User: The target is the STAS/SEC14 domain-containing protein from the Patescibacteria group.

Target sequence: MSKDDKNLDIKVGAGNILNLTIAGDISGSNMAKLTEWIQEVKQSILDLHKKTGDRVLCLVDITGLEKYDPEAITILADMMKENEPHIKKTATFGGSKYVVLAEDVVVALSGRKNLKGFEKKEKALAWLNGEDEAAEADPEVEL

Starting minibinder: SPPTEAQLKKAIAINKKMITENNEAIAEAKVDDSISDEERKRKLDEYRFHLKMAKILVKLFKKQVAEIRAAAN

Computed backbone of the complex, before any changes:
Amino acid sequence: MSKDDKNLDIKVGAGNILNLTIAGDISGSNMAKLTEWIQEVKQSILDLHKKTGDRVLCLVDITGLEKYDPEAITILADMMKENEPHIKKTATFGGSKYVVLAEDVVVALSGRKNLKGFEKKEKALAWLNGEDEAAEADPEVEL
Amino acid sequence: SPPTEAQLKKAIAINKKMITENNEAIAEAKVDDSISDEERKRKLDEYRFHLKMAKILVKLFKKQVAEIRAAAN
């Protein structure tokens, strides 16, 4: 995976939250890139777990995801199963309604329950950081 | 470890819902006079992609369910 590939990205953000991007067309010849990226994600999770002593919080930007191969569904579900022992919560944001349905298939195949989808990044972050921040919000915070 | 039969059946149900919703969305977009031809084409391309993927996934997961059932006998 080249460091300039913005479709499949990994960054550690504020609060040691692992920020992942899955975007563009992850089909055809791009499937090899997905497989390599998954290994990088696994290593980033292990490194963060070692650094913090806690299970990892993940934030996944799927705003730009356009196309995928059916194989990507099974590969991502396998990744979610393998990483489950080291993940506390995963929040996704920005997916179209059909991308969200594809995500629901991945979640169903993985059996994971600690993943939640959000329309906006701010709500995803609030959930990852705990509900205590939302307790101060007015009722109009709902989106 | 591979998905369970229950997980595969849930995934099949989600994809069958996607098939139904995309067929309805395609039919509606074809006759929607409130959108431009460019927007109609964009919508149809999107819906047809997801319809195709959902049909492929239903077939794939049904095959995997059958394999699980055969192995259990």

Model: Every structure and binding outcome here is a computational prediction, and none comes from an assay.

User: Should the binder mutation p.Phe61Leu be considered a gain-of-binding variant?

Model: No, it is predicted to lose binding relative to the starting design, which is the reference. Phe61, in the binder's second helix, rests against the target's Val105 and Leu109. Leucine is also hydrophobic, but it is smaller and lacks the flat ring, so it may cover this patch less fully. The candidate has no reliable bound model in which to check that.

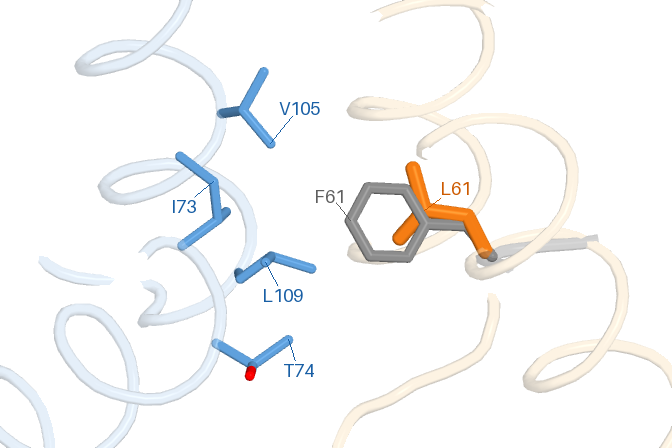
The p.Phe61Leu candidate is laid onto the reference pose near target Ile73, Thr74, Val105 and Leu109, with the old side chain gray, the new one orange and target residues blue. Here and below, any dashes link polar atoms that lie close in one sampled model; the text follows the consensus of the predictions, so the two can differ.

User: How does p.His50Pro compare with the reference?

Model: It probably matches the reference, which stays in place. His50, in the second helix, hydrogen-bonds to the target's Tyr68 and lies against Tyr68, Tyr98 and Val99. Proline keeps only the Tyr98 contact, while the backbone of binder Ser1 gains a hydrogen bond to target Asp78. Proline usually strains a helix, so the tie is surprising. The new bond may compensate, or the histidine's bond may contribute little.

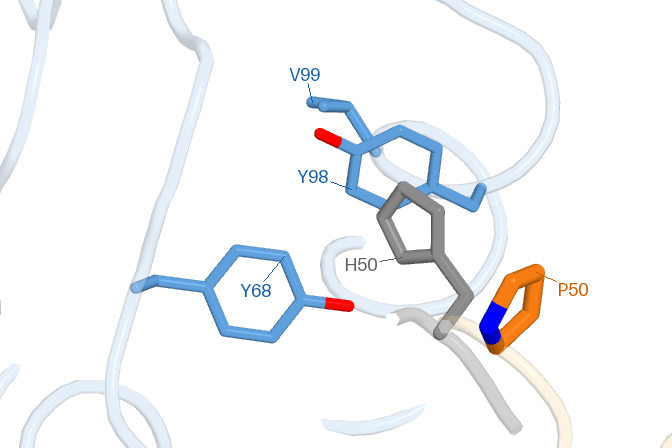
The p.His50Pro mutation is shown with target Tyr68, Tyr98 and Val99.

User: Would p.Ala11Ile disrupt binding to the target?

Model: Yes, predicted binding is severely disrupted. Ala11, in the first helix, sets its methyl group against the target's Leu109, and with isoleucine the binder cannot be placed with any certainty. Alanine's compact, nonpolar side chain seems to suit this close approach, where a branched one could hold the helix away.

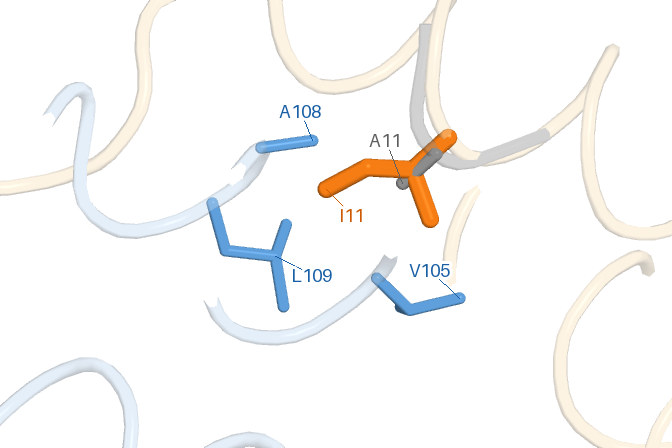
The p.Ala11Ile candidate is overlaid on the reference pose beside target Val105, Ala108 and Leu109.

User: Is p.Phe61Met something I'd regret ordering, binding-wise?

Model: Probably; predicted binding gets worse, and the bound arrangement becomes uncertain. Methionine is long and nonpolar, but its flexible chain is a poor copy of the rigid ring that meets the target's Val105 and Leu109. Taken with leucine, this suggests that shape matters here as well as hydrophobicity.

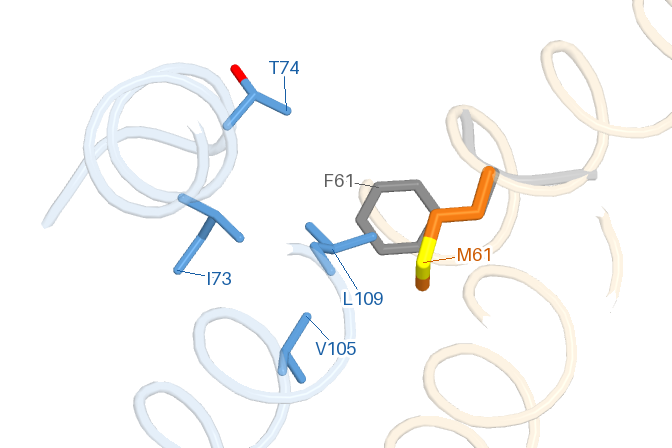
The p.Phe61Met candidate is overlaid on the reference pose near target Ile73, Thr74, Val105 and Leu109.

User: What's the verdict on p.Gln7Thr?

Model: Unfavourable, with weaker predicted binding. Gln7, early in the first helix, leans on the target's Leu109. Threonine is shorter and branches next to the backbone, so it may both fall short of that leucine and sit less comfortably in a helix. Its own contacts are too uncertain to read.

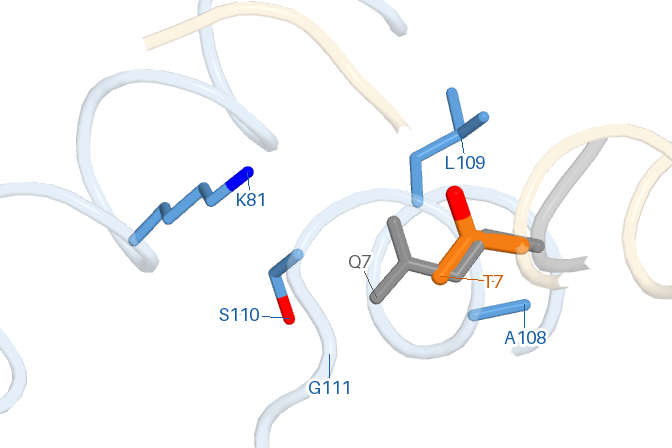
The p.Gln7Thr mutation is shown with target Lys81, Ala108, Leu109, Ser110 and Gly111.

User: Is binding to the target preserved in the p.Phe49Leu variant?

Model: No, it is predicted to be reduced. Phe49, in the second helix, lies against Lys67 and Tyr68 in a target loop. An aromatic ring pairs well with both a lysine's carbon chain and a tyrosine's ring, and leucine probably spans less of that surface. No dependable pose emerges for this candidate.

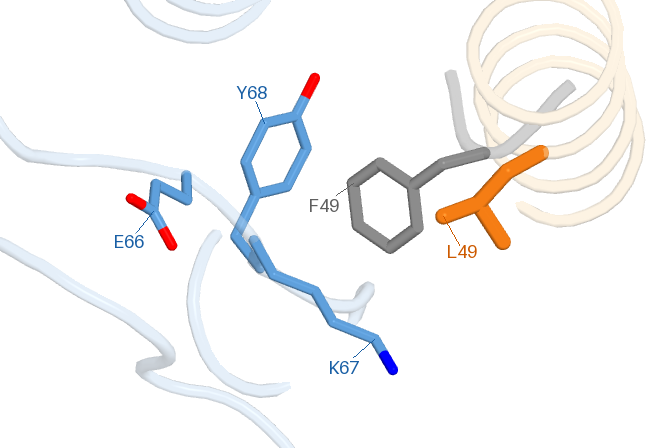
The p.Phe49Leu mutation is shown with target Glu66, Lys67 and Tyr68.

User: Does p.Asn15Arg count as a gain-of-binding variant?

Model: No, it is computed to lose a great deal of binding, with no trustworthy placement on the target. Asn15, in the first helix, only grazes the target's Val105. A light contact need not mean spare room: arginine may force bulk and charge into a largely hydrophobic part of the interface.

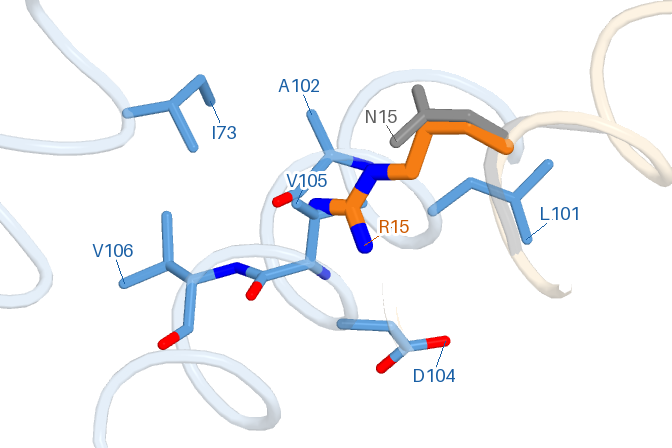
The p.Asn15Arg candidate is overlaid on the reference pose among target Ile73, Leu101, Ala102, Asp104, Val105 and Val106.

User: How does p.Ala11Ser measure up against the reference?

Model: It is expected to underperform the reference by a wide margin, and its docking is unresolved. Serine is scarcely larger than alanine, so size alone is unlikely to explain this position. Its hydroxyl would face the target's Leu109, whose side chain offers no hydrogen-bond partner, and serine also favours helices less.

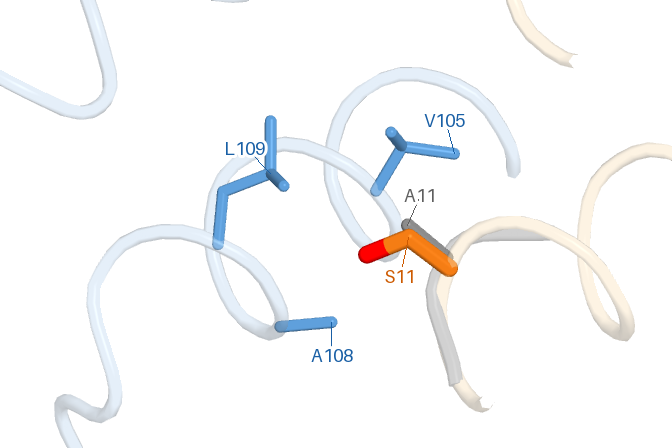
The p.Ala11Ser candidate is overlaid on the reference pose beside target Val105, Ala108 and Leu109.

User: Would p.Phe61Tyr disrupt binding?

Model: Yes, modelled binding is weakened, again without a convincing pose. Tyrosine keeps the ring that meets the target's Val105 and Leu109 but adds a hydroxyl, which may be too polar or reach too far. With leucine and methionine also falling short, the site appears to prefer a plain aromatic ring.

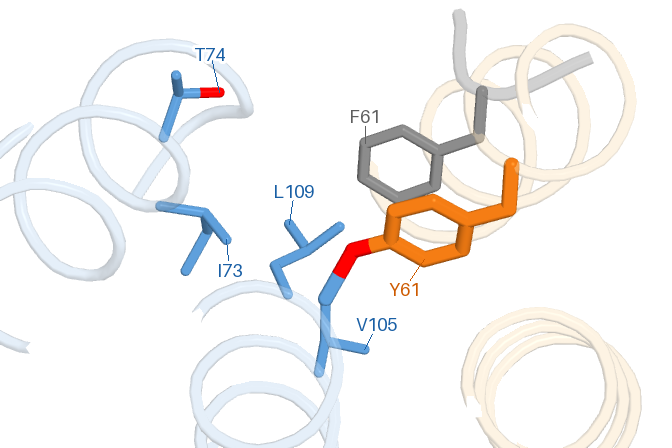
The p.Phe61Tyr mutation is shown with target Ile73, Thr74, Val105 and Leu109.

User: Would I regret ordering p.Ala25Arg?

Model: Probably; binding is predicted to get worse. Ala25, in the first helix, just brushes the target's Tyr98. Arginine could crowd that ring or bring positive charge near target Lys97, but the candidate's position is too poorly defined to tell.

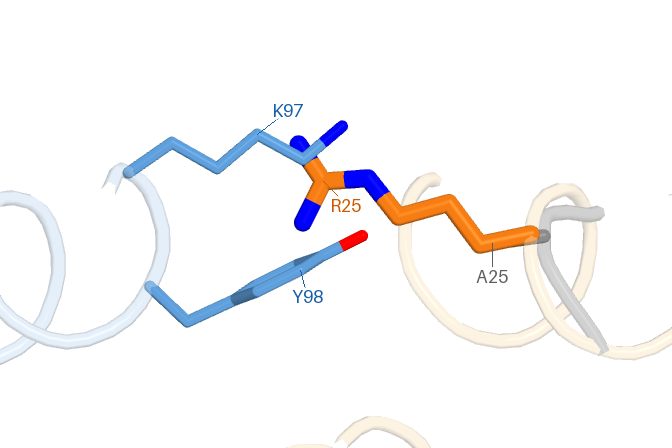
The p.Ala25Arg candidate is overlaid on the reference pose near target Lys97 and Tyr98.

User: What's the verdict on p.Glu46Lys?

Model: Strongly unfavourable, with much weaker predicted binding and no settled pose. Glu46, in the second helix, makes only glancing contact with the target's Ser96 and Tyr98, which does not explain so large a loss. Reversing the charge may upset the electrostatics near target Lys97, or within the already lysine-rich binder.

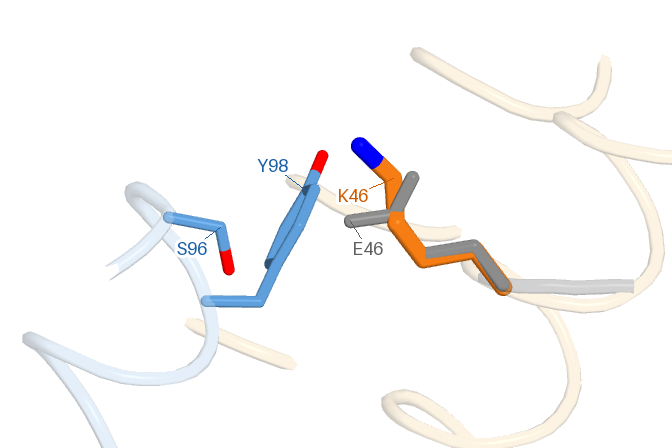
The p.Glu46Lys candidate is overlaid on the reference pose near target Ser96 and Tyr98.

User: Is binding preserved with p.Met18Gln?

Model: No, the prediction is that it's reduced. Met18, in the first helix, nestles against the target's Leu101. Glutamine has a similar length but ends in a polar amide, which is probably costly to bury against a leucine. The model leaves the new contacts in doubt.

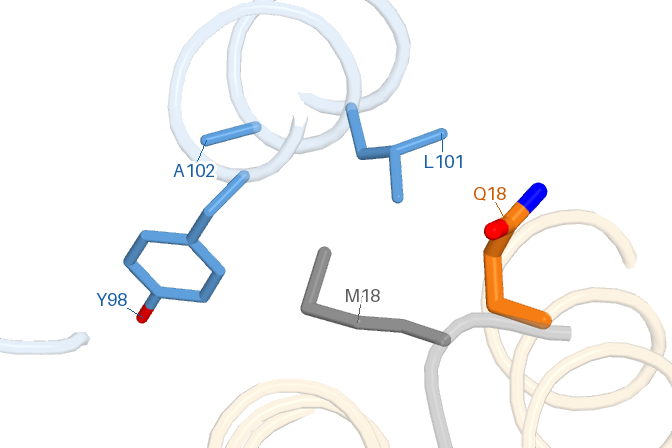
The p.Met18Gln mutation is shown with target Tyr98, Leu101 and Ala102.

User: Should p.Leu57Pro be considered a gain-of-binding variant?

Model: No, it shows a large predicted loss, and no credible complex is found. Leu57, in the second helix, covers the target's Pro70. Proline shortens that hydrophobic reach and removes a backbone hydrogen-bond donor from the helix. Either could matter, although the tolerated proline at binder position 50 shows that the cost depends on the site.

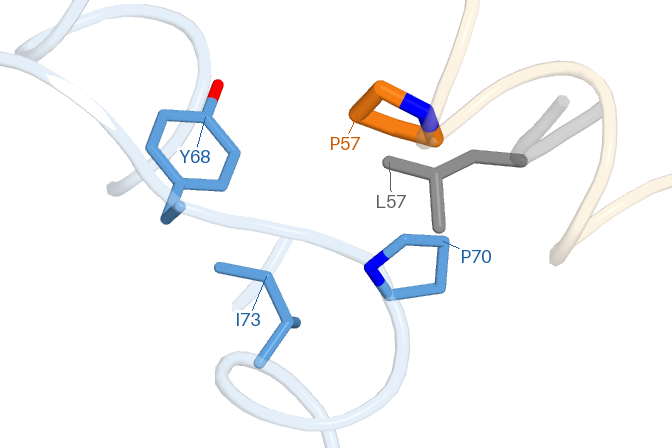
The p.Leu57Pro mutation is shown with target Tyr68, Pro70 and Ile73.

User: Evaluate p.Glu21Ser against the reference.

Model: It probably underperforms the reference. Glu21, in the first helix, skims the target's Tyr98 and Leu101, while the serine candidate has no well-defined binding mode. Serine removes the charge, but also most of the carbon chain, so it may offer those residues less surface and give the helix less support.

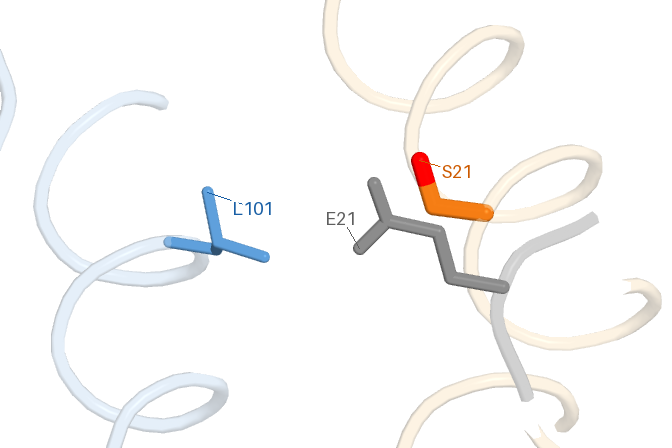
The p.Glu21Ser mutation is shown with target Leu101.

User: Would p.Ala11Met disrupt binding to the target?

Model: Yes, computed binding is badly disrupted, and the pose is unreliable. Methionine is nonpolar, flexible and comfortable in helices, which leaves its bulk as the likely problem opposite the target's Leu109. Together with isoleucine and serine, it suggests that this position needs a side chain that is both small and nonpolar.

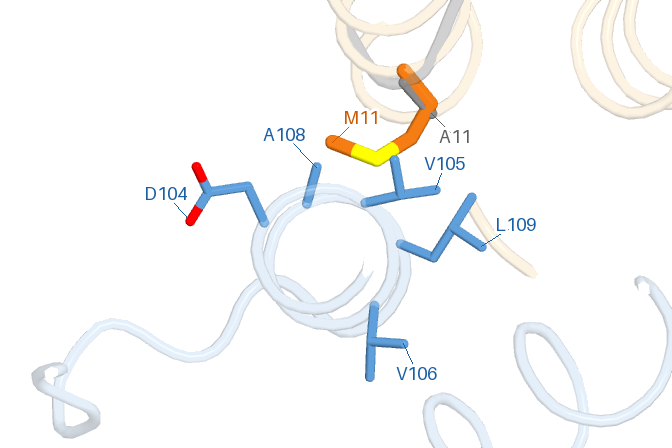
The p.Ala11Met candidate is overlaid on the reference pose beside target Asp104, Val105, Val106, Ala108 and Leu109.

User: Is p.Glu21Leu an order I'd regret?

Model: No, it greatly improves predicted binding, and this candidate becomes the reference. Like the glutamate, Leu21 meets the target's Tyr98 and Leu101 only lightly. The new contacts come from its neighbours along the helix: binder Ile14 now reaches target Leu101, and binder Met18 reaches target Tyr98 and Ala102.

A nonpolar, helix-favouring residue may let the first helix settle closer to this hydrophobic surface. Serine also removes the charge yet fares worse, so the benefit probably depends on what leucine adds.

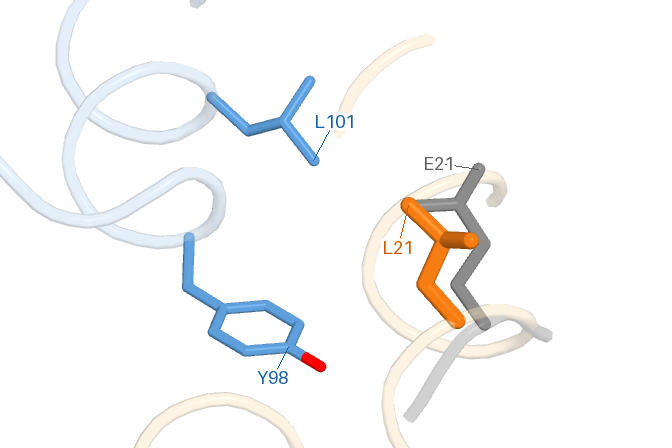
The p.Glu21Leu mutation is shown with target Tyr98 and Leu101.

User: With Leu21 carried forward, what's the verdict on p.Lys17Arg?

Model: Unfavourable, with weaker predicted binding than the new reference. Lysine and arginine both make only marginal contact with the target's Leu101 from this first-helix position, so the contacts do not explain the drop. The charge is unchanged, and lysine's slimmer tip may simply fit better.

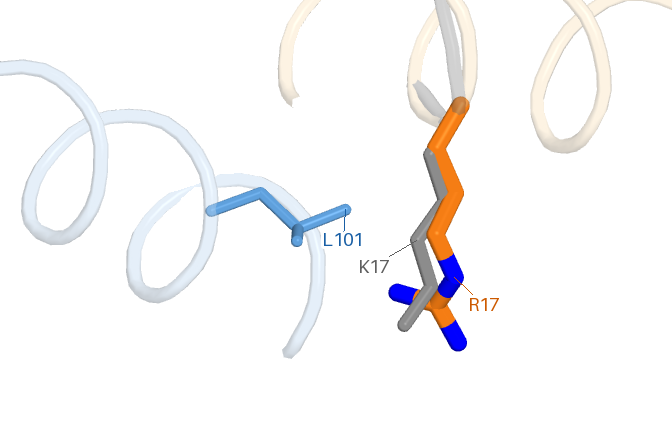
The p.Lys17Arg mutation is shown with target Leu101.

User: Is binding preserved when p.Asn22Ala is added to the reference?

Model: It is predicted to be preserved and improved, so the reference now carries both Leu21 and Ala22. Asn22, in the first helix, presses against the target's Tyr98, whereas alanine hardly reaches it. Binder Ile56 also loses its contact with target Pro70, so extra contact is not the explanation. Alanine may steady the helix, or spare a polar amide an awkward position beside the ring.

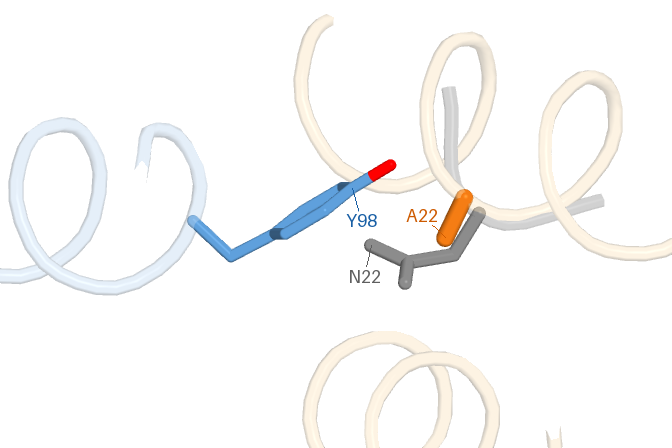
The p.Asn22Ala mutation is shown with target Tyr98.

User: Is p.Phe49Leu a gain-of-binding variant on this reference?

Model: No, it is predicted to lose binding here too, so Phe49 stays. This time the contacts can be read: phenylalanine lies against the target's Lys67 and Tyr68, while leucine keeps only Lys67. That supports the inference that the ring is needed to span both.

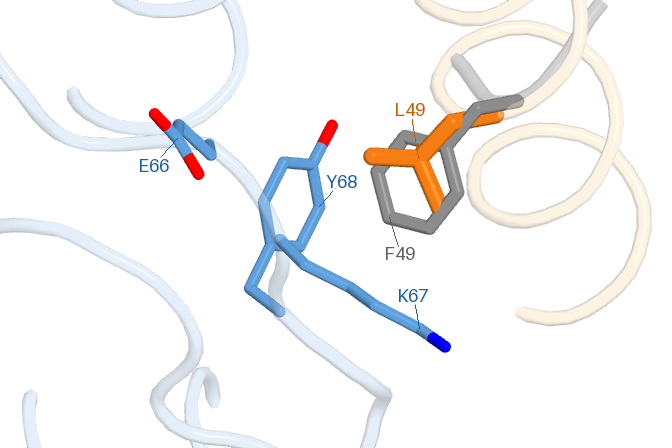
The p.Phe49Leu mutation is shown with target Glu66, Lys67 and Tyr68.

User: Which design comes out best overall, and what does this target want from a binder?

Model: The best design carries p.Glu21Leu and p.Asn22Ala. It is predicted to bind far better than the starting design, and its interface is modelled with confidence.

Final sequence: SPPTEAQLKKAIAINKKMITLANEAIAEAKVDDSISDEERKRKLDEYRFHLKMAKILVKLFKKQVAEIRAAAN

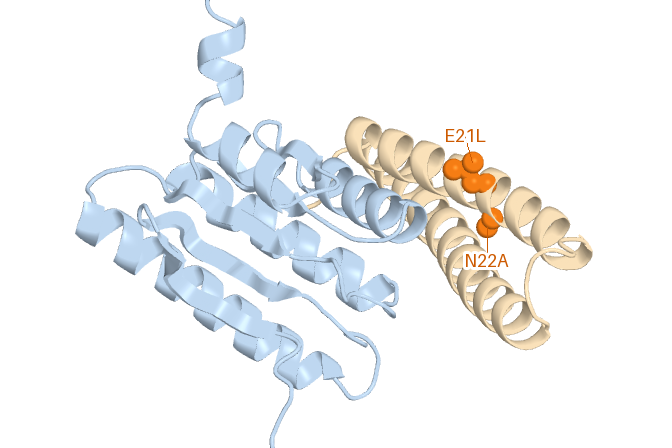
The final complex is shown with the target pale blue, the binder pale orange and the side chains that differ from the start as orange spheres.

The predictions favour a close, mostly nonpolar fit along the target helix running from Tyr98 to Leu109. Target Leu109 is met by the binder's Pro3, Gln7, Ala11 and Phe61, and target Leu101 by its Ile14, Lys17 and Met18. They favour a small nonpolar side chain at binder position 11, a hydrophobic one at 18 and phenylalanine at 61, which also covers target Val105. Glutamine is preferred to threonine at 7, and lysine to arginine at 17. At the edge near target Tyr98, leucine at 21 and alanine at 22 do best, though neither makes much direct contact.

On the second helix, the predictions favour an aromatic ring at 49 across target Lys67 and Tyr68, and leucine at 57 over target Pro70. Binder Tyr47 and His50 meet target Tyr98, and Met53 meets target Tyr68, although His50 and its hydrogen bond to Tyr68 appear replaceable. Of these three, only His50 is varied.

The predictions argue against bulk at binder position 11, polar groups at 11, 18 or 61, and non-aromatic replacements at 49 or 61. They also disfavour serine at 21 and proline at 57, as well as new positive charge at 15, 25 or 46, even though those three positions make so little contact with the target.